Researcher: The binder covers one helix of a Devosia response regulator, along with the neighbouring strands and loops. This surface mixes hydrophobic side chains with charged ones.

The target sequence is: MLHGTTVLVIEEEFLIALDIQRMLEALGAGEIFFARSAAEASRQQELWAGAGLAIIDMALQRTAALDLIPQLLGDGVAVVLCSADAALKHARVPQFPNLPVVTKPMAETDLVHAIGKVFSSPV

The starting design, an 84-residue minibinder, is: SENLTEEELFEIVLYYGRQAVNYFKKKGYIGKSKKSIRFFRKHFSLLIKVWFGLSKKEVEEIMEKIIEELIKEGLLSDDDDDDN

This is the structural model for those sequences.
């Protein structure tokens, strides 16, 4: 599915990041770059230059992620959002209403659906 | 910046290692075979490198110690039995 796509993952929780890594590798991701926050990712742009997909946890990093997401979209990076506690209650991200949100704990089928959506509908 | 002693770093990484193994077992990603060590090493090494700012060499060194300890604790097995 990912066909060697480079992926940026922004996730503060170690075990959640570990599970996302396993799922992305099963889906055929190439290099996977991790950052514990959107601020950390912004400081390390060279590491994930050329990424085709970003998976960004919104619940813990909302302010910094709101700054980073437009930069990624402007660079042609597909973006999938995830949230731990408020995905359904906080399903509307008014600044990015067309980006899919996957709830944690992340099921592989939900991730596959979200990735398929962002790759088939460039935004 | 965090400046941890080798002993402090080992104990913290071991704590995360125990959690990761138990999580992988709960999810059904690993079982009782030597394949579990390969799976754990592959996925855990990448994340501790990022989480603790380690060089490739530092990761290789700590991973050997972590895996040895997890085997001693019975969380990983170096048996060559495949899952049936």
């Amino acid at each position: 599915m990912l066909h060697g796509t480079t992926v940026l993952v922004i996730e503060e929780e170690f075990l959640i990041a570990l599970d996302i890594q396993r799922m992305l590798e099963a889906l055929g991701a190439g290099e996977i770059f991790f950052a514990r926050s959107a601020a950390e990712a912004s400081r390390q742009q060279e590491l994930w230059a050329g990424a085709g997909l970003a998976i960004i946890d919104m619940a813990l990093q909302r302010t910094a992620a709101l700054d980073l997401i437009p930069q990624l979209l402007g660079d042609g990076v597909a973006v999938v959002l995830c949230s731990a506690d408020a995905a359904l209650k906080h399903a509307r991200v008014p600044q990015f209403p067309n980006l899919p949100v996957v709830t944690k704990p992340m099921a592989e089928t939900d991730l596959v659906h979200a990735i398929g959506k962002v790759f088939s509908s460039p935004v | 910046s965090e400046n941890l002693t080798e002993e402090e770093l080992f104990e913290i990484v071991l704590y995360y290692g125990r959690q990761a193994v138990n999580y992988f077992k709960k999810k059904g990603y690993i079982g009782k075979s030597k394949k579990s060590i390969r799976f754990f090493r592959k996925h855990f090494s990448l994340l501790i490198k990022v989480w603790f700012g380690l060089s490739k060499k530092e990761v290789e060194e700590i991973m050997e110690k972590i895996i040895e300890e997890l085997i001693k604790e019975g969380l990983l097995s170096d048996d060559d039995d495949d899952d049936n």

How do they meet?

Modeller: Every structure and outcome here is a computed prediction, with no binding measurements behind it. The binder's first helix lies against target Phe14, Leu15, Leu18 and Asp19, and its second reaches from target Arg22 and Glu25 across to Phe34 and Arg36. Each trial mutates the working design, meaning the best binder so far.

Researcher: The first trial is H43Q and V50K. Binder His43 touches target Gln21, Arg22 and Glu25, and Val50 rests on target Phe34. Would the mutated binder hold on more firmly?

Modeller: Yes, more firmly in the prediction, so both mutations carry forward. Gln43 keeps those partners and adds a hydrogen bond to target Gln21, while Lys50 still lies on target Phe34. Long polar side chains may suit this edge, though neither mutation can be credited alone.

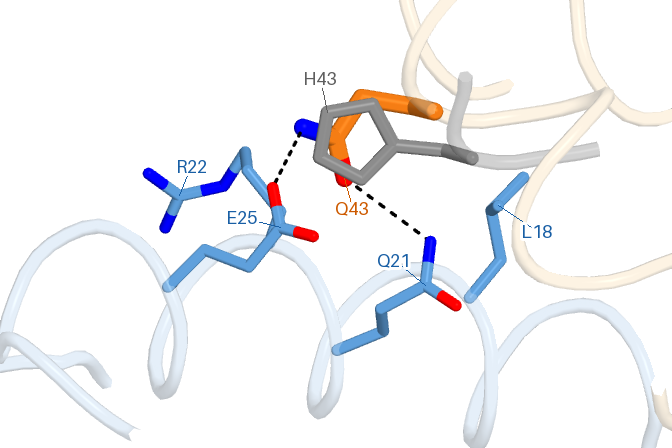
H43Q near target Gln21, Arg22 and Glu25, with the old side chain gray, the new one orange and target residues blue. Dashes in these pictures mark polar contacts in a single prediction; the discussion ignores those that don't recur across predictions.

Researcher: Binder Phe24 sits on target Leu18, and Tyr29, in a loop, hydrogen-bonds to target Asp19 and Arg22. Do F24Y and Y29W reduce affinity?

Modeller: Yes, predicted affinity falls sharply. No reliable binding arrangement emerges, so the cause is uncertain. A hydroxyl may be unwelcome beside the leucine, or tryptophan may crowd the loop.

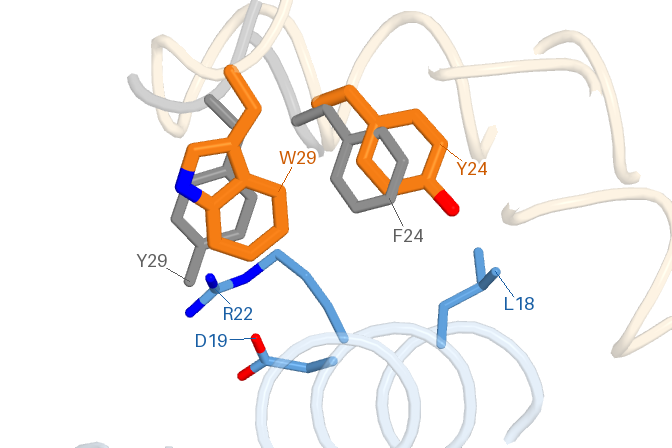
Y29W and F24Y with target Leu18, Asp19 and Arg22.

Researcher: In the second helix, Phe39 leans on target Arg22, Leu46 grazes target Gln21 and Glu25, and Leu47 nestles among target Phe14, Ala17, Leu18 and Phe34. Are F39H, L46N and L47Q an upgrade?

Modeller: No, a large predicted downgrade, and the binder cannot be placed with confidence. I suspect Gln47 most, since burying an amide among hydrophobic groups is costly.

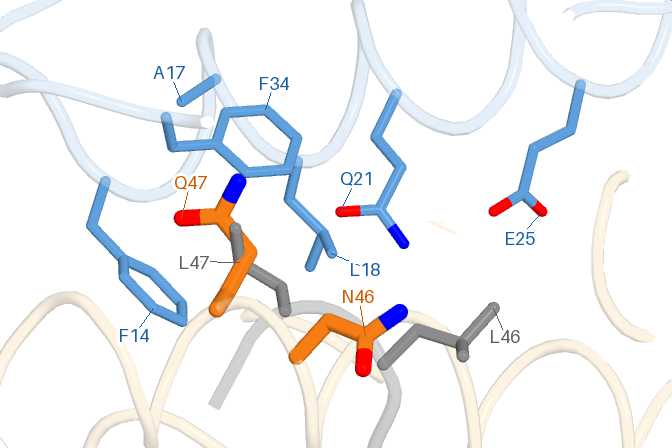
L47Q and L46N with target Phe14, Ala17, Leu18, Gln21 and Phe34.

Researcher: Y29A, F44L and K50R replace the tyrosine bonded to target Asp19 and Arg22, a ring on target Phe14 and the lysine on target Phe34. Would they tighten the hold?

Modeller: No, the modelled hold is about as firm as before, and they are dropped. Ala29 loses contact, Leu44 stays on target Phe14, and binder Phe24 picks up target Arg22. Arg50 adds a salt bridge to target Glu25 and hydrogen bonds to target Gln21 and the Ile32 backbone. Gains and losses may cancel.

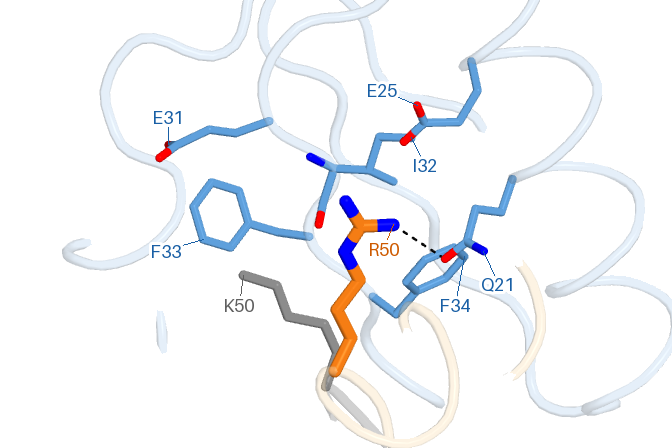
K50R with target Gln21, Glu25, Ile32 and Phe34.

Researcher: Binder Phe24 covers target Leu18, Ile48 meets target Phe14, and Trp51 spans target Glu12, Glu13, Phe14, Ala17 and Arg36. Do F24V, I48W and W51E lower affinity?

Modeller: Yes, computed affinity drops steeply, with no dependable structure for the complex. Glu51 plausibly both removes a broad packing surface and brings negative charge near the target's glutamates, though the other size changes could also hurt.

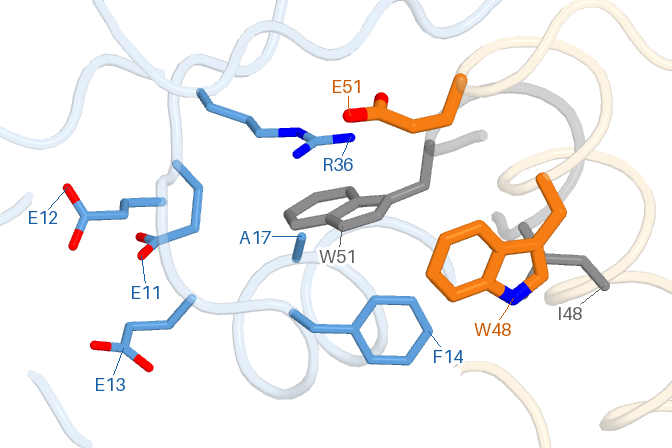
W51E and I48W laid onto the earlier design's pose, near target Glu12, Glu13, Phe14 and Arg36.

Researcher: F24I and W51Q again replace the rings on target Leu18 and around target Phe14, this time adding no charge. Is that an upgrade?

Modeller: No, a severe downgrade in the prediction, and the docking is again uncertain. Charge repulsion cannot explain this one, which suggests that one or both rings matter for their shape.

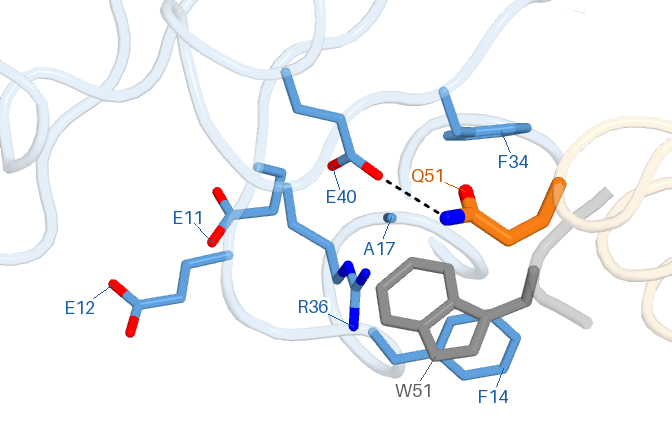
W51Q with target Glu12, Phe14, Ala17 and Arg36.

Researcher: Binder Gln19, Phe24 and Phe39 touch target Leu15, Leu18 and Arg22 respectively. Would Q19R, F24N and F39Y give a firmer grip?

Modeller: No, the expected grip is far weaker, with no trustworthy contacts to inspect. Polar Asn24 is probably a poor cover for target Leu18, and its two companions cannot be judged separately.

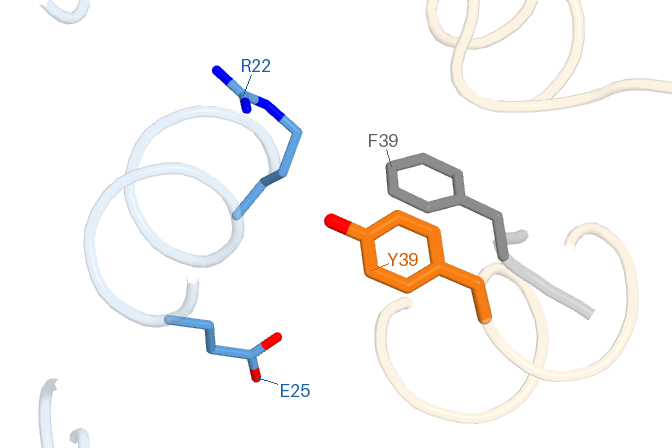
F39Y with target Arg22 and Glu25.

Researcher: Binder Tyr16 lies on target Phe14, Ala20 just reaches target Leu15 and Leu18, and Gln43 bonds to target Gln21 and Glu25. Do Y16F, A20L and Q43N reduce affinity?

Modeller: Yes, greatly, according to the prediction, which finds no convincing placement. Leucine may not fit where alanine sits, and the shorter Asn43 may miss its partners.

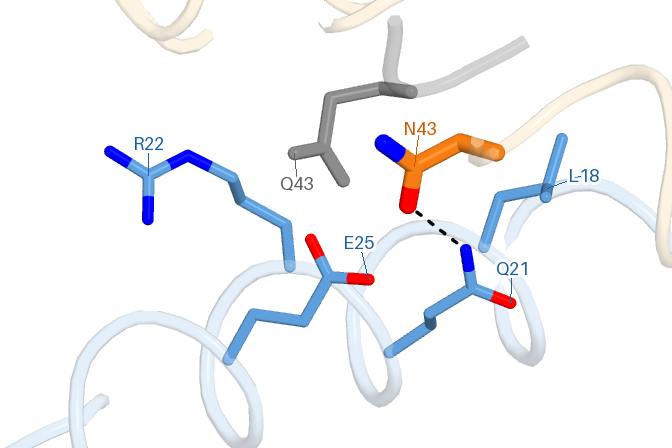
Q43N with target Gln21, Arg22 and Glu25.

Researcher: Binder Tyr16 touches target Phe14, Tyr23 lies on target Leu15 and hydrogen-bonds to target Asp19, and Ile37 has no lasting target contact. Are Y16H, Y23F and I37R an upgrade?

Modeller: Yes, a predicted upgrade, and all three join the working design. His16 and Phe23 preserve the packing, the hydrogen bond disappears, and Arg37 stays off the interface. That bond seems dispensable, but the contacts do not explain the gain.

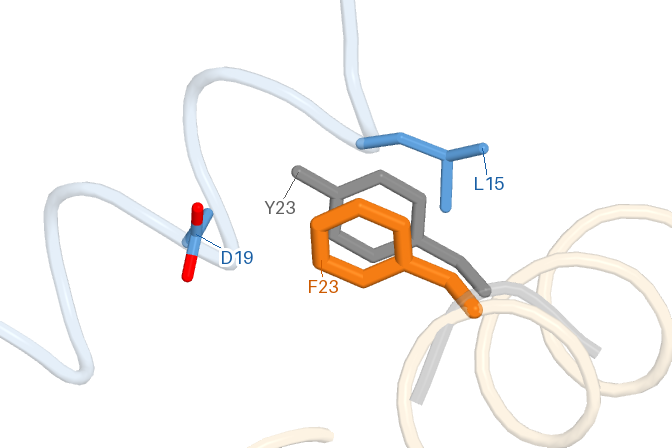
Y23F with target Leu15 and Asp19.

Researcher: Binder Phe23 now covers target Leu15 and Asp19, while Lys42 brushes target Glu25. With F23L and K42R, would the binder hold more firmly?

Modeller: No, about as firmly in the model, so neither is kept. Arg42 forms a salt bridge with target Glu25, while Leu23 reaches only target Leu15. The effects may offset each other, or both may be small.

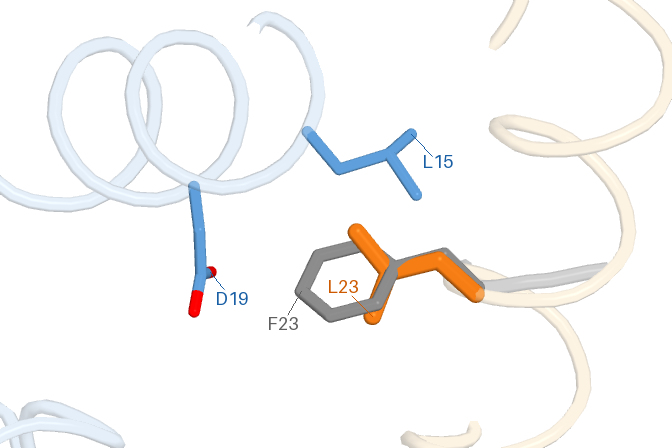
F23L with target Leu15 and Asp19.

Researcher: Binder His16 and Phe44 both touch target Phe14, and Leu46 skims target Gln21 and Glu25. Do H16V, F44I and L46R cost affinity?

Modeller: Yes, the predicted loss is large. Val16 and Ile44 still meet target Phe14, Ile44 adds target Leu18, and Arg46 pairs with target Glu25, but binder Gln43 comes off target Arg22. That hardly explains so much damage; perhaps the beta-branched valine and isoleucine sit poorly in their helices.

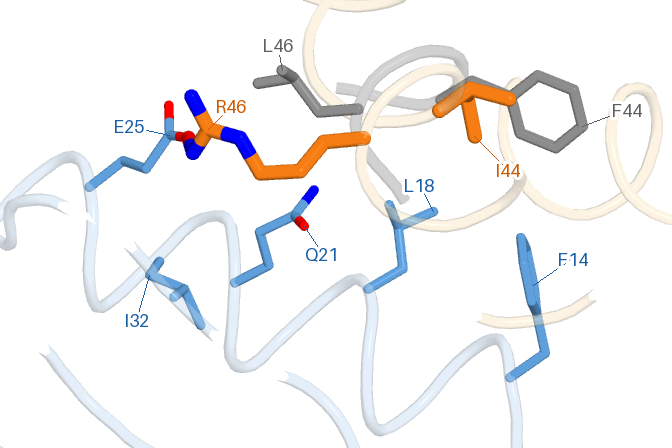
F44I and L46R with target Phe14, Leu18 and Glu25.

Researcher: H16L, Q19K and Q43L change the histidine on target Phe14, the glutamine on target Leu15 and the glutamine bonded to target Gln21 and Glu25. Is this an upgrade?

Modeller: No, more of a predicted sidegrade, and the working design stands. Leu16 and Lys19 retain their partners. Leu43 lies against target Gln21 and Arg22 without hydrogen bonds, and binder Phe24 gains target Arg22, so packing may substitute for those bonds.

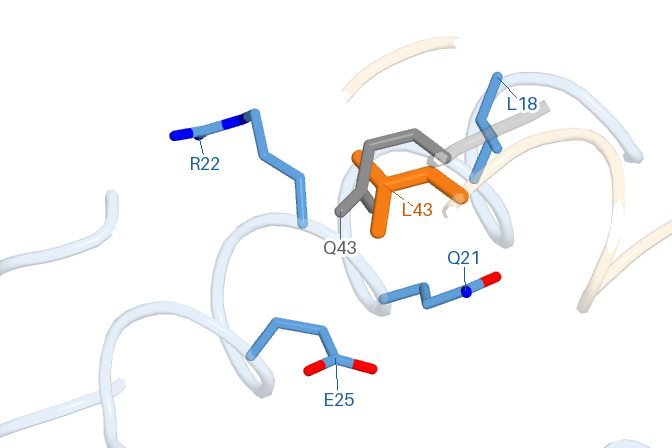
Q43L with target Gln21, Arg22 and Glu25.

Researcher: Binder Phe23 meets target Leu15 and Asp19, Leu46 grazes target Gln21 and Glu25, and Leu47 fills the space among target Phe14, Ala17, Leu18 and Phe34. Would F23Y, L46F and L47A strengthen the hold?

Modeller: No, the computed hold is much weaker. Tyr23 regains its bond to target Asp19 and Phe46 rests on target Gln21, but Ala47 reaches only target Phe14. The unfilled hydrophobic space is the likeliest cause.

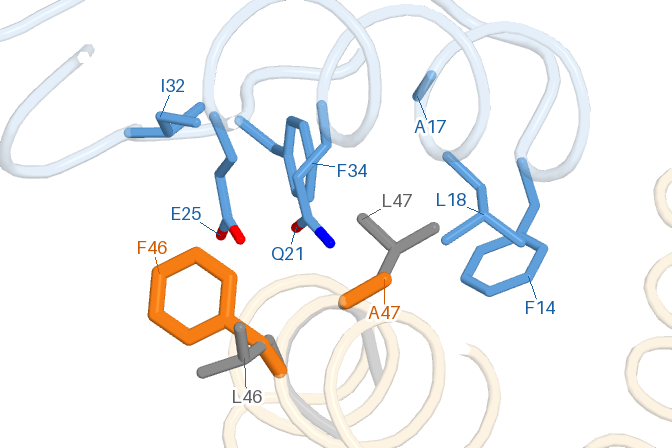
L47A and L46F with target Phe14, Ala17, Leu18, Gln21 and Phe34.

Researcher: Binder Phe39 lies along target Arg22, Leu46 scarcely meets target Gln21 and Glu25, and Lys65, in the third helix, has no stable target partner. Do F39Y, L46Y and K65E reduce affinity?

Modeller: No, they raise predicted affinity, and all are kept. Tyr39 stays on target Arg22, and Glu65 remains off the interface. Tyr46 settles against target Gln21 and hydrogen-bonds to the backbone of target Ile32. Linking helix and strand this way may supply the gain, although the trial does not isolate it.

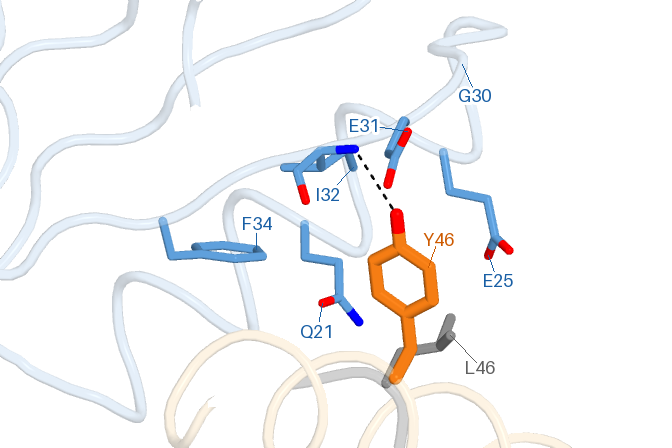
L46Y with target Gln21, Glu25 and Ile32.

Researcher: Binder Lys50 now pairs with target Glu31 besides touching Phe34. Phe23 covers target Leu15 and Asp19, and Trp51 spreads from target Glu12 to Arg36. Are F23M, K50R and W51F an upgrade?

Modeller: No, a major modelled downgrade. Phe51 keeps only target Phe14, Ala17 and Arg36, Arg50 loses the salt bridge, and binder Tyr29 loses its bond to target Asp19. Met23 adds target Leu18 and binder Lys27 pairs with target Asp19, apparently without compensating. The smaller ring at 51 is a likely contributor.

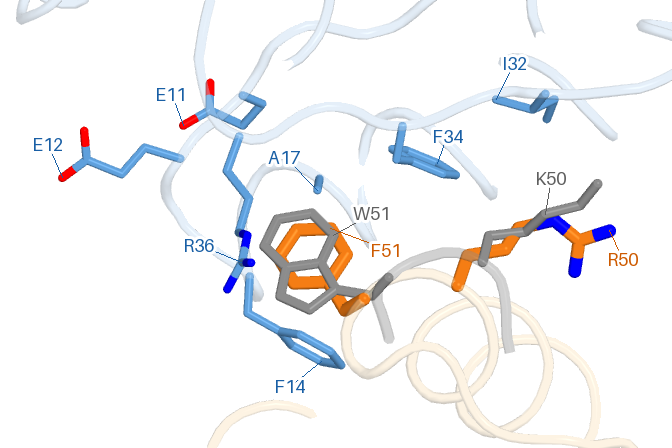
W51F and K50R with target Phe14, Ala17, Phe34 and Arg36.

Researcher: Binder Gln19 rests on target Leu15, and Ser45 makes no consistent contact. Would Q19E and S45G make the binder hold more firmly?

Modeller: No, it is expected to hold less firmly. Glu19 still touches target Leu15 and Gly45 gains no partner, so contacts offer no explanation. Glycine may loosen the second helix, or the acidic target surface may repel glutamate.

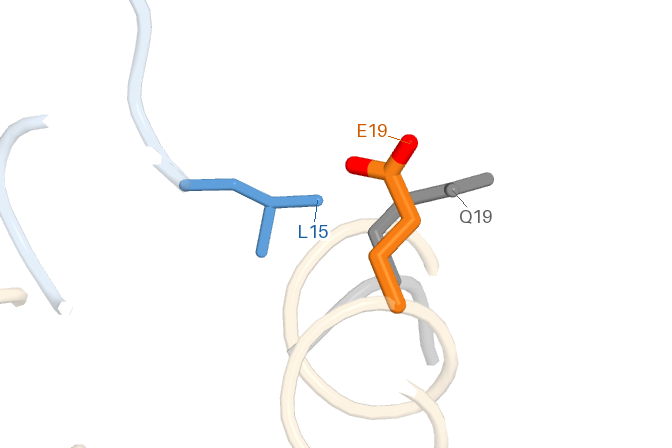
Q19E with target Leu15.

Researcher: Binder Ser1 is off the interface, Phe23 sits on target Leu15 and Asp19, and Tyr39 on target Arg22. Do S1D, F23W and Y39F lower affinity?

Modeller: Yes, they lower computed affinity. The new residues keep the same partners, and binder Lys42 even gains a salt bridge to target Glu25, leaving the loss unexplained.

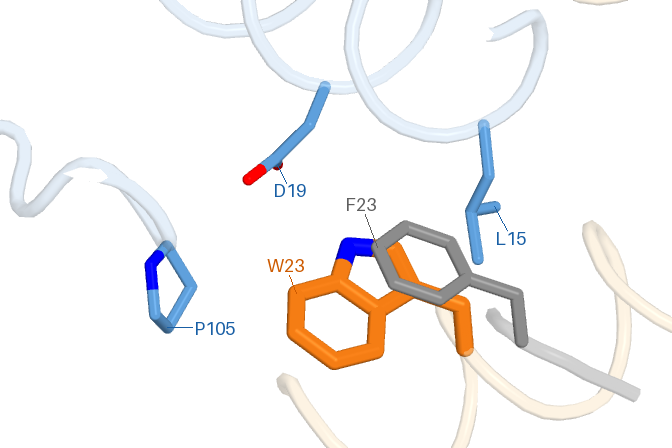
F23W with target Leu15, Asp19 and Pro105.

Researcher: H16Y, Y46L and K50V restore starting residues. Binder His16 touches target Phe14, Tyr46 target Gln21 and Ile32, and Lys50 target Glu31 and Phe34. Is reverting an upgrade?

Modeller: No, a predicted downgrade. Tyr16 and Val50 maintain their packing, but the bond to target Ile32 and the salt bridge to target Glu31 vanish. Binder Lys42 pairs with target Glu25, which seemingly cannot replace those links.

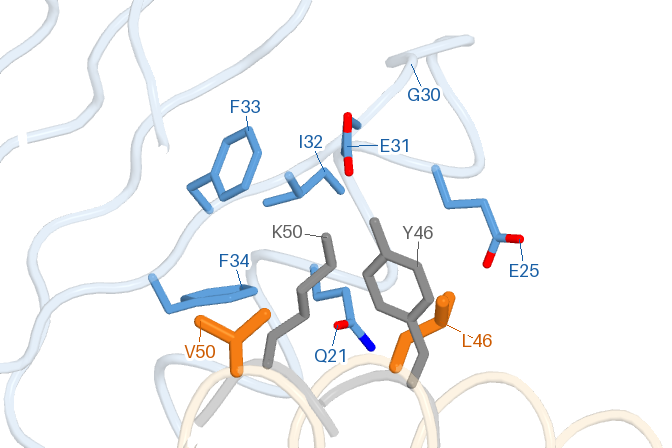
K50V and Y46L with target Gln21, Glu31, Ile32 and Phe34.

Researcher: Binder Phe24 covers target Leu18, and Tyr29 bonds to target Asp19 and Arg22. Would F24Q and Y29R give a firmer hold?

Modeller: No, a far weaker one in the prediction. Gln24 only skims target Leu18 and Arg22. Arg29 pairs with target Asp19 but sits close to the positive target Arg22. Binder Tyr39 gains a bond to target Glu25, while binder Gln43 and Tyr46 lose interactions with target Gln21. Lost hydrophobic cover and repulsion probably both contribute.

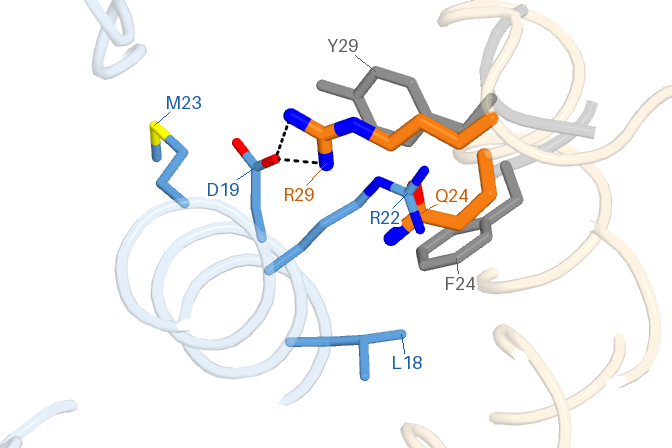
Y29R and F24Q with target Leu18, Asp19 and Arg22.

Researcher: Which design comes out best overall?

Modeller: The one carrying Y16H, Y23F, I37R, F39Y, H43Q, L46Y, V50K and K65E. It is predicted to be far better than the start, with a confidently modelled interface.

Its sequence is: SENLTEEELFEIVLYHGRQAVNFFKKKGYIGKSKKSRRYFRKQFSYLIKKWFGLSKKEVEEIMEEIIEELIKEGLLSDDDDDDN

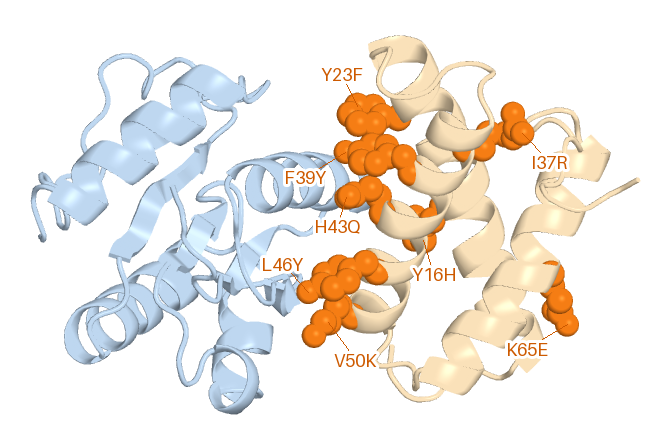
The whole final complex, with the target pale blue, the binder pale orange and side chains that differ from the start as orange spheres.

Researcher: What does this target want from a binder?

Modeller: The predictions favor a well-filled hydrophobic centre: binder Phe24 on target Leu18, Leu47 among target Phe14, Ala17, Leu18 and Phe34, and Trp51 stretching across target Phe14 to Arg36. Every trial replacing one of these fares far worse, though always alongside other mutations. Binder His16, Phe44 and Ile48 complete the packing around target Phe14, and Phe23 covers target Leu15 without needing a hydroxyl.

At the rim, they favor a combination that includes binder Tyr46 reaching the backbone of target Ile32 and Lys50 lying over target Phe34 toward Glu31. Binder position 43 appears to accept glutamine or leucine. They disfavor small or polar replacements in the centre and, less certainly, bulk at binder position 20, glycine in the second helix and a positive residue at 29 beside target Arg22. An extra salt bridge to target Glu25 never accompanies a predicted improvement, so it is a poor reason to give up packing.